# Shaping a minibinder against a phage immunity repressor

The target is a phage immunity repressor protein from Enterobacterales, possibly a single domain of it.

Target sequence: MATTLTPSHPQFVFVFAAVRRADRQPRICMLRAVAGDEHAARLSLVRNYVLSFAGRLPVAEVRA

Starting minibinder, 91 residues: SLERDTKRAFRRFAAQLRRVDISDPRGAKRMAERVERRLNRALRRVEGRSERLTEQVELLIVVAESVQAADEDDVEEDYQTFIELLAIFAR

The predicted pose of the binder on its target:
Amino acid sequence: MATTLTPSHPQFVFVFAAVRRADRQPRICMLRAVAGDEHAARLSLVRNYVLSFAGRLPVAEVRA
Amino acid sequence: SLERDTKRAFRRFAAQLRRVDISDPRGAKRMAERVERRLNRALRRVEGRSERLTEQVELLIVVAESVQAADEDDVEEDYQTFIELLAIFAR
């Protein structure tokens, strides 16, 4: 039986209003990323999207 | 056309924003406020006529407000986002 370590810092759901850089007809969409801070959340998305921060939620609130 | 005129305005706003020295966070906030006022005029023109353009202008206003509210150390990132969105929507 393996024991896993608990994360050393809390995680949040970061919400961004986003526009895909490659779209010829830009559309605004809402993206979510789980991370410990906003910078980390942006890193996975920033290559393909222009991001405007829209909010931060506790992970427990995102259940569906 | 409404769309062509709106895109032209976005190009002008982006050009105005690019003129500010981004190492001057107070100057960037003042310019964002000026462009926000112009975006509010644009909003009145597109509301009720184009849902897509309305959504674009509304997001741009939110970003302009984010620049104005940002801590001085964070202004540059929000300001650059403002310019990029204007350029993308102006395409």

The binder rests mainly on its helix 4, where Leu85, Ile88 and Phe89 cover a nonpolar patch formed by target Val19, Pro26, Ile28 and Val50. From helix 3, Leu59 meets target Ala17 and Ile28. Binder Glu77 and Glu84 form salt bridges with target Arg42 and Arg21 respectively, while the terminal Arg91 hydrogen-bonds to the target backbone at Arg21 and Asp23.

All structures and binding outcomes here are computed, not measured. Each round is compared with the reference, the best design so far.

## Round 1

What does Glu84→Asn + Leu85→Tyr do in helix 4?

Prediction: Affinity decreases, and the binder's placement becomes uncertain. Asparagine lacks the charge that pairs with target Arg21, and tyrosine may crowd target Val19 and Val50. Either could be responsible.

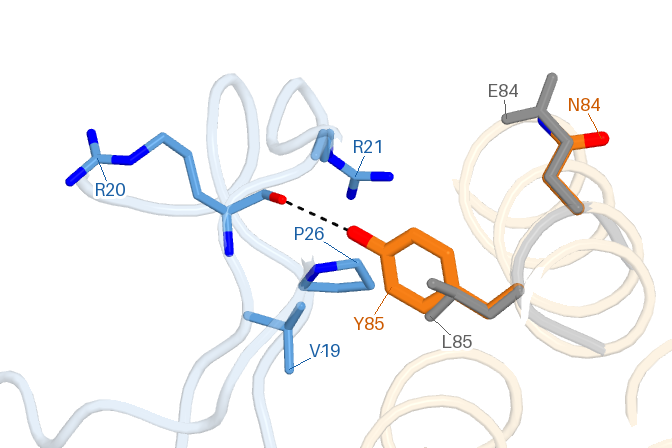
Glu84→Asn + Leu85→Tyr near target Val19, Arg21 and Pro26, with the old binder overlaid on the new pose (old side chains gray, new orange, target blue). Here and below, any dashes link polar atoms that lie close in one sampled model; only those that persist from model to model count as bonds in the text.

## Round 2

How does helix 4 respond to Ile88→Pro?

Prediction: Affinity decreases, with no reliable binding mode. Proline lacks the backbone NH that a helix uses, so it probably distorts the turn lying against target Pro26 and Val50.

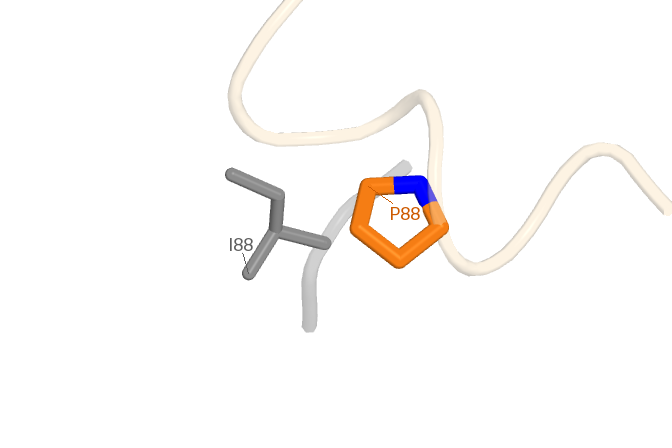
Ile88→Pro, with the old binder overlaid on the new pose.

## Round 3

What follows from Glu77→Asp + Glu84→Lys, both in helix 4?

Prediction: Affinity decreases, and the new contacts are uncertain. The shorter aspartate may reach target Arg42 less easily, while lysine could turn attraction to target Arg21 into repulsion.

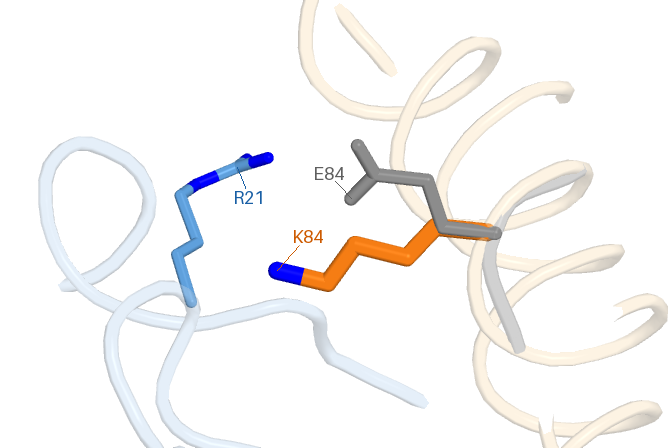
Glu84→Lys beside target Arg21, with the old binder overlaid.

## Round 4

How does Gln56→Ile + Ile88→Tyr fare across helices 3 and 4?

Prediction: The pair decreases affinity and leaves the docking unsettled. Binder Gln56 only grazes the target, whereas Ile88 sits against target Pro26 and Val50. Tyrosine may be too bulky there, though its effect is not isolated.

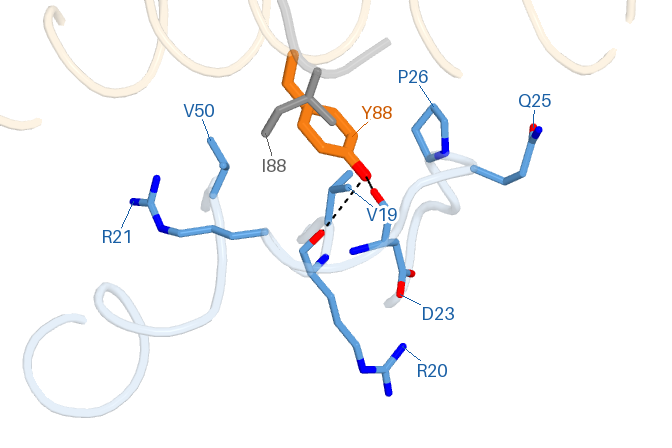
Ile88→Tyr among target Val19, Arg21, Pro26 and Val50.

## Round 5

What about Leu85→Pro + Arg91→Met, in helix 4 and the terminal loop?

Prediction: Affinity decreases, and no dependable complex emerges. Proline may bend the helix over target Val19 and Val50, and methionine cannot reproduce arginine's side-chain hydrogen bonding.

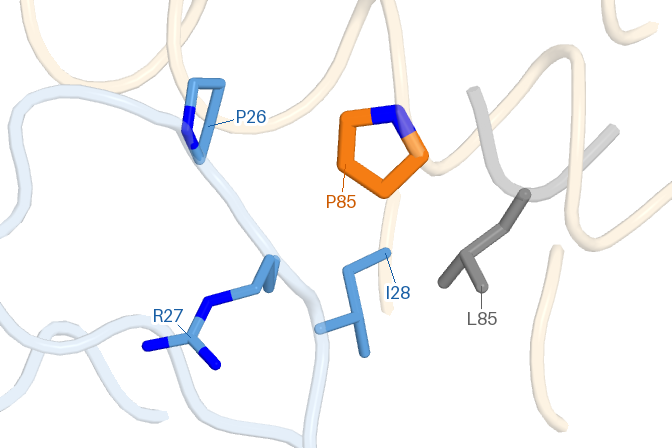
Leu85→Pro near target Pro26, Arg27 and Ile28, with the old binder overlaid.

## Round 6

What happens when Glu77→Arg reverses a charge in helix 4?

Prediction: Affinity increases greatly, and this variant becomes the reference. Position 77 trades its salt bridge with target Arg42 for one with target Glu38, while also lying against Arg42. The new pairing and packing apparently outweigh the closeness of like charges.

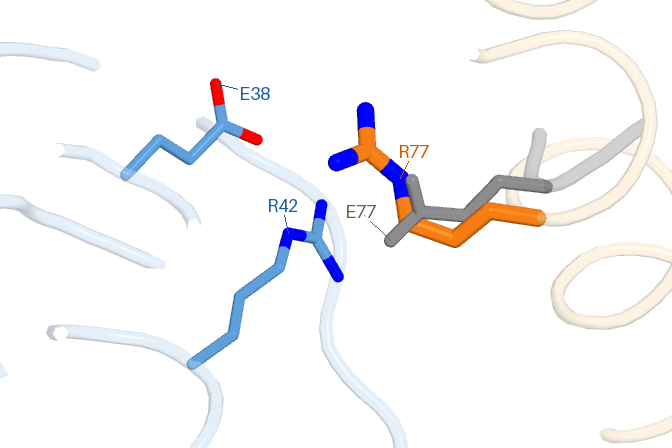
Glu77→Arg beside target Glu38 and Arg42.

## Round 7

How does Leu59→Val + Phe89→Trp play out in helices 3 and 4?

Prediction: Affinity decreases sharply, and the binder has no clear placement. Valine may fall short of target Ile28, while tryptophan may overfill phenylalanine's place against target Val19, Pro26 and Ile28.

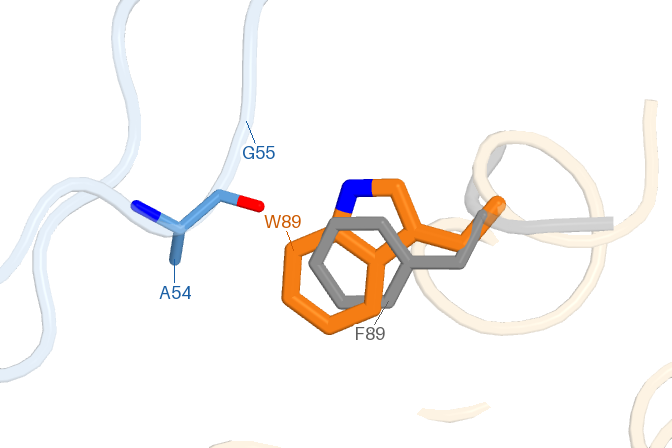
Phe89→Trp near target Ala54 and Gly55, with the old binder overlaid.

## Round 8

What is the effect of Gln56→Phe + Phe82→Leu, in helices 3 and 4?

Prediction: Affinity increases, and both mutations carry forward. Phe56 rests on target Pro26 and Ile28, which glutamine only brushes, and binder Leu59 regains contact with target Ala17. Position 82 makes no lasting target contact before or after, so the ring's nonpolar packing is a plausible but unisolated cause.

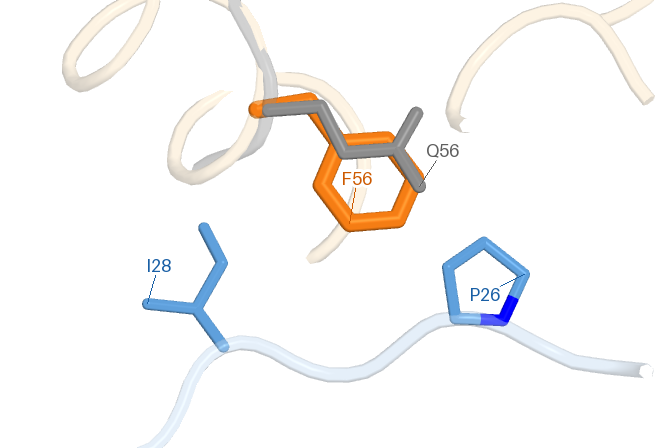
Gln56→Phe beside target Pro26 and Ile28.

## Round 9

Where does Phe56→Ile + Arg91→Lys, in helix 3 and the terminal loop, lead?

Prediction: To a large decrease in affinity. Ile56 merely skims target Ile28, Lys91 loses arginine's backbone hydrogen bonds, and binder Leu59 leaves target Ala17. Keeping one position nonpolar and the other positive is apparently insufficient.

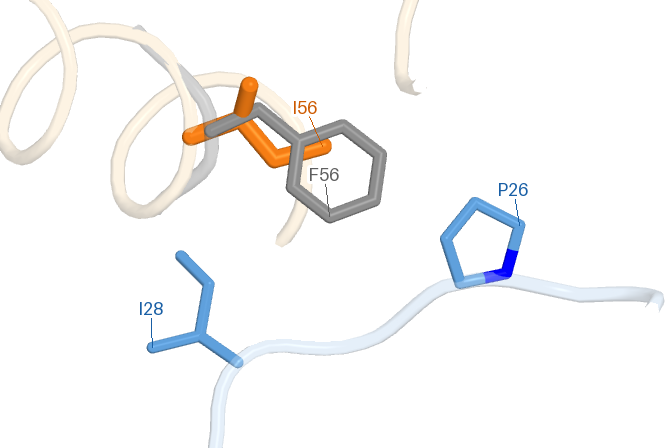
Phe56→Ile beside target Pro26 and Ile28.

## Round 10

What does Phe56→Met + Arg91→Asn do at the same positions?

Prediction: Affinity decreases greatly, with the pose left in doubt. Flexible methionine may cover target Pro26 and Ile28 less well than a ring, and asparagine may be too short to reach the target backbone.

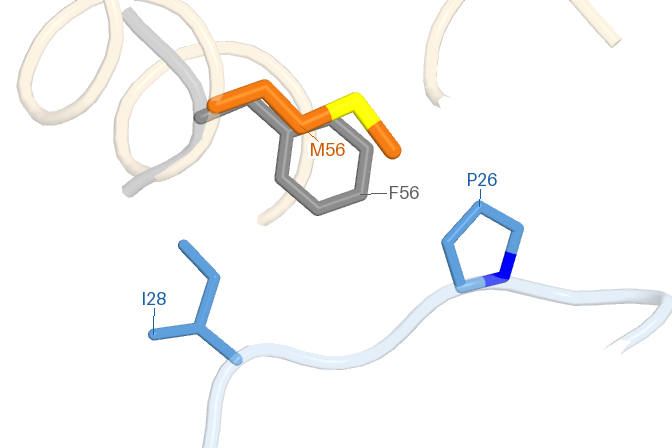
Phe56→Met beside target Pro26 and Ile28.

## Round 11

How does Val63→Leu fare in helix 3?

Prediction: Affinity decreases steeply. Leucine presses on target Ser52, which valine hardly reaches, and binder Ile88 gains contact with target Val50, but binder Arg91 loses its hydrogen bond to target Arg21. The binder may shift, though these contacts do not fully explain so large a loss.

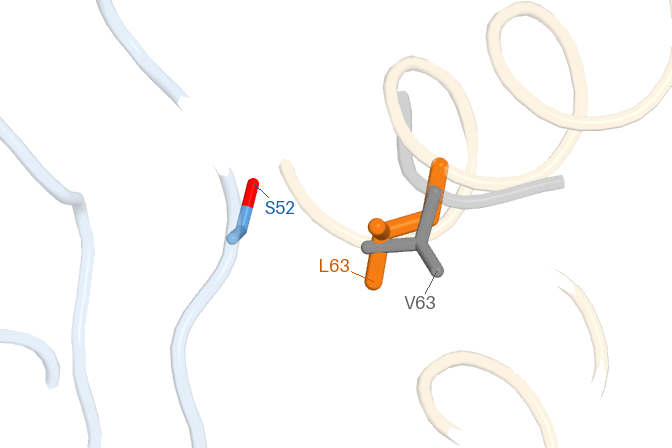
Val63→Leu beside target Ser52.

## Round 12

What comes of Arg52→His + Arg77→Lys, in helices 3 and 4?

Prediction: A large decrease in affinity. His52 loses arginine's hydrogen bond to the backbone of target Pro26. Lys77 keeps the bridge to target Glu38 and stays near target Arg42's positive charge, but no longer packs against it. Both losses may contribute.

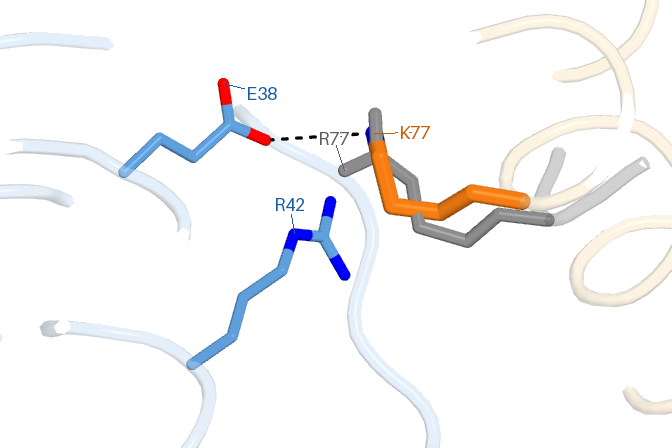
Arg77→Lys beside target Glu38 and Arg42.

## Round 13

What does Arg91→Tyr do in the terminal loop?

Prediction: It decreases affinity greatly. Hydrogen bonds to the target backbone at Arg21 and Asp23 give way to a glancing contact with target Arg24. This single mutation suggests that arginine's reach and hydrogen-bond donors suit this target loop.

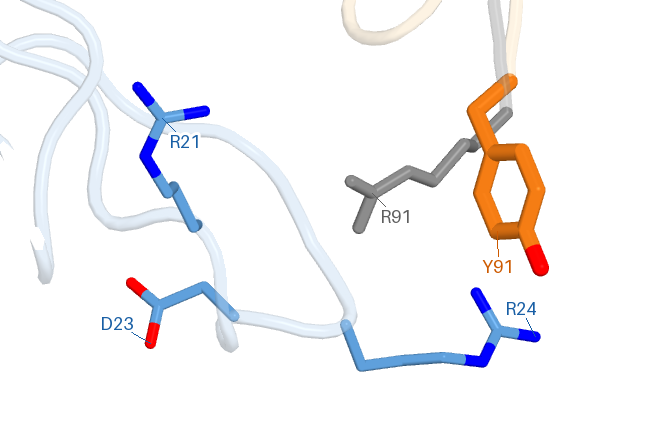
Arg91→Tyr near target Arg21, Asp23 and Arg24.

## Round 14

How does Arg77→Phe in helix 4 compare with the reference?

Prediction: Affinity decreases. The ring still lies against target Arg42, and binder Ile88 gains contact with target Val50, but the bridge to target Glu38 disappears. That bridge seems worth more than relief from like-charge repulsion.

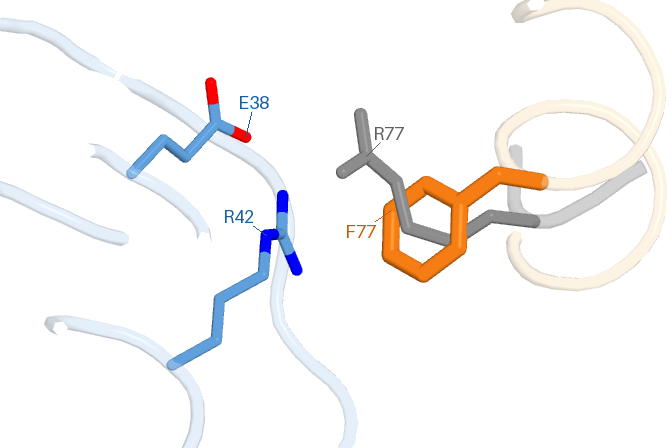
Arg77→Phe beside target Glu38 and Arg42.

## Round 15

What follows from Val63→His + Glu65→Arg in helix 3?

Prediction: Affinity increases, and both mutations join the reference. His63 packs against target Ser52 and, unlike leucine, hydrogen-bonds to it, which may explain their different outcomes. Binder Glu55 gains contact with target Ile28, while binder Leu85 leaves target Val19. Position 65 has no stable target contact either way, but could contribute indirectly.

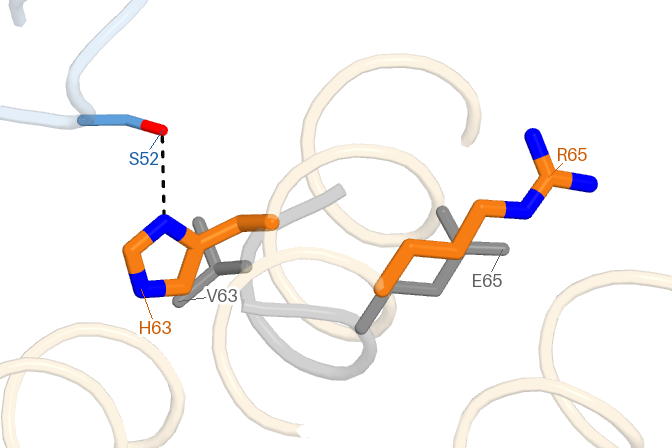
Val63→His + Glu65→Arg, shown with target Ser52.

## Round 16

What about Leu59→Tyr + Arg91→Tyr, in helix 3 and the terminal loop?

Prediction: Affinity decreases sharply, without a trustworthy pose. Tyr91 is already costly alone in round 13. Tyr59 may also crowd target Ala17 and Ile28, but its share is unknown.

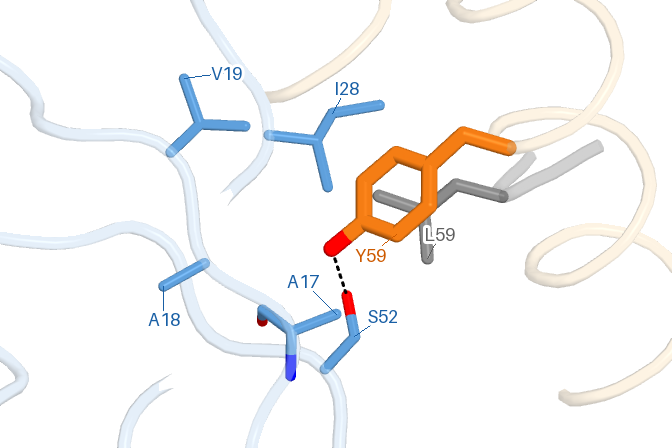
Leu59→Tyr among target Ala17, Val19, Ile28 and Ser52.

## Round 17

How does Arg52→Trp + Leu85→Gln fare across helices 3 and 4?

Prediction: The pair greatly decreases affinity and leaves the interface unresolved. Tryptophan probably forfeits the hydrogen bond to target Pro26, while glutamine would bring a polar group to nonpolar target Val50.

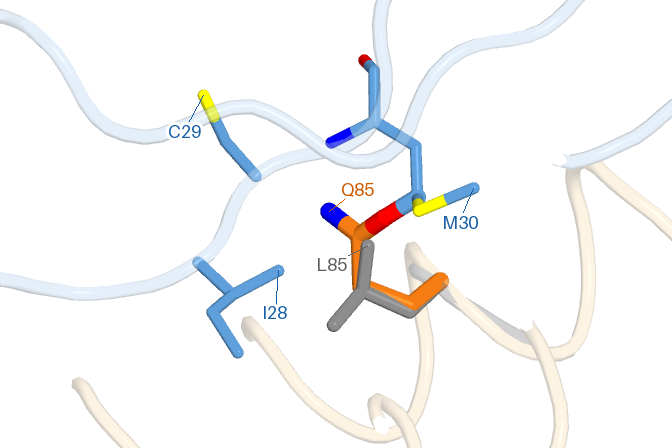
Leu85→Gln near target Ile28, Cys29 and Met30, with the old binder overlaid.

## Round 18

What is the effect of Glu84→Trp in helix 4?

Prediction: Affinity decreases greatly, and the binder cannot be placed reliably. Tryptophan cannot form glutamate's salt bridge with target Arg21, and its bulk may fit poorly beside target Val50.

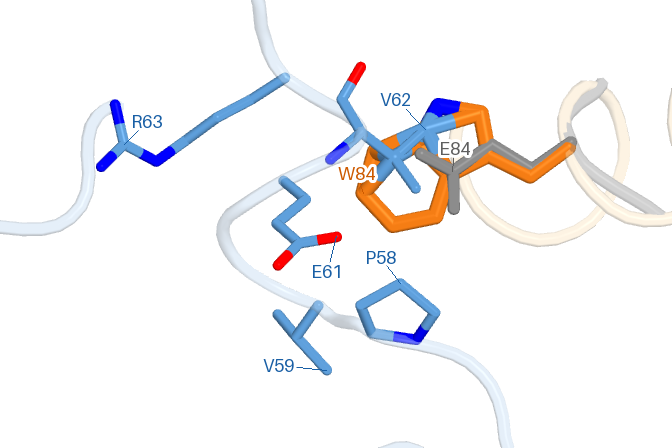
Glu84→Trp near target Pro58, Val59 and Glu61, with the old binder overlaid.

## What this target wants from a binder

The best design comes from round 15 and carries Gln56→Phe + Val63→His + Glu65→Arg + Glu77→Arg + Phe82→Leu. Its predicted affinity is far above the start's, and its interface is modelled with confidence.

Final sequence: SLERDTKRAFRRFAAQLRRVDISDPRGAKRMAERVERRLNRALRRVEGRSERLTEFVELLIVHARSVQAADEDDVERDYQTLIELLAIFAR

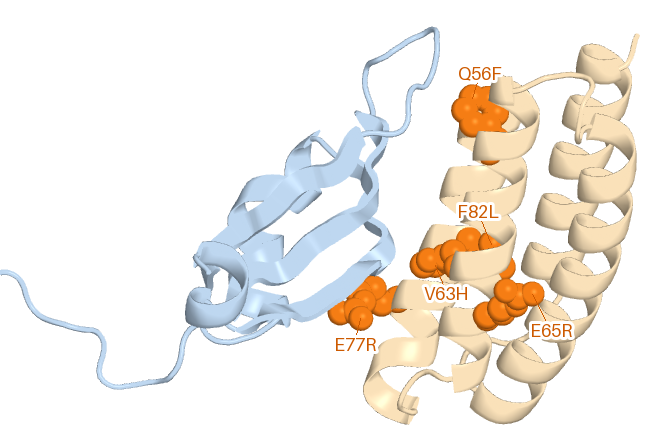
The final complex, with the target pale blue, the binder pale orange and side chains that differ from the start as orange spheres.

The predictions favor a nonpolar center, with binder Phe56 and Phe89 over target Pro26 and Ile28, Leu59 against target Ala17 and Ile28, and Leu85 and Ile88 on target Val50.

Around it, they favor matched polar partners: binder Arg77 for target Glu38, Glu84 for target Arg21, His63 for target Ser52, and long hydrogen-bond donors, Arg52 and Arg91, for the target backbone at Pro26 and Asp23.

They disfavor proline in helix 4, leucine at binder position 63, and aromatic replacements for binder Arg77, Glu84 or Arg91. The preferences at binder positions 52, 56, 59, 85 and 89, and for His63, are less certain because they rest on paired mutations.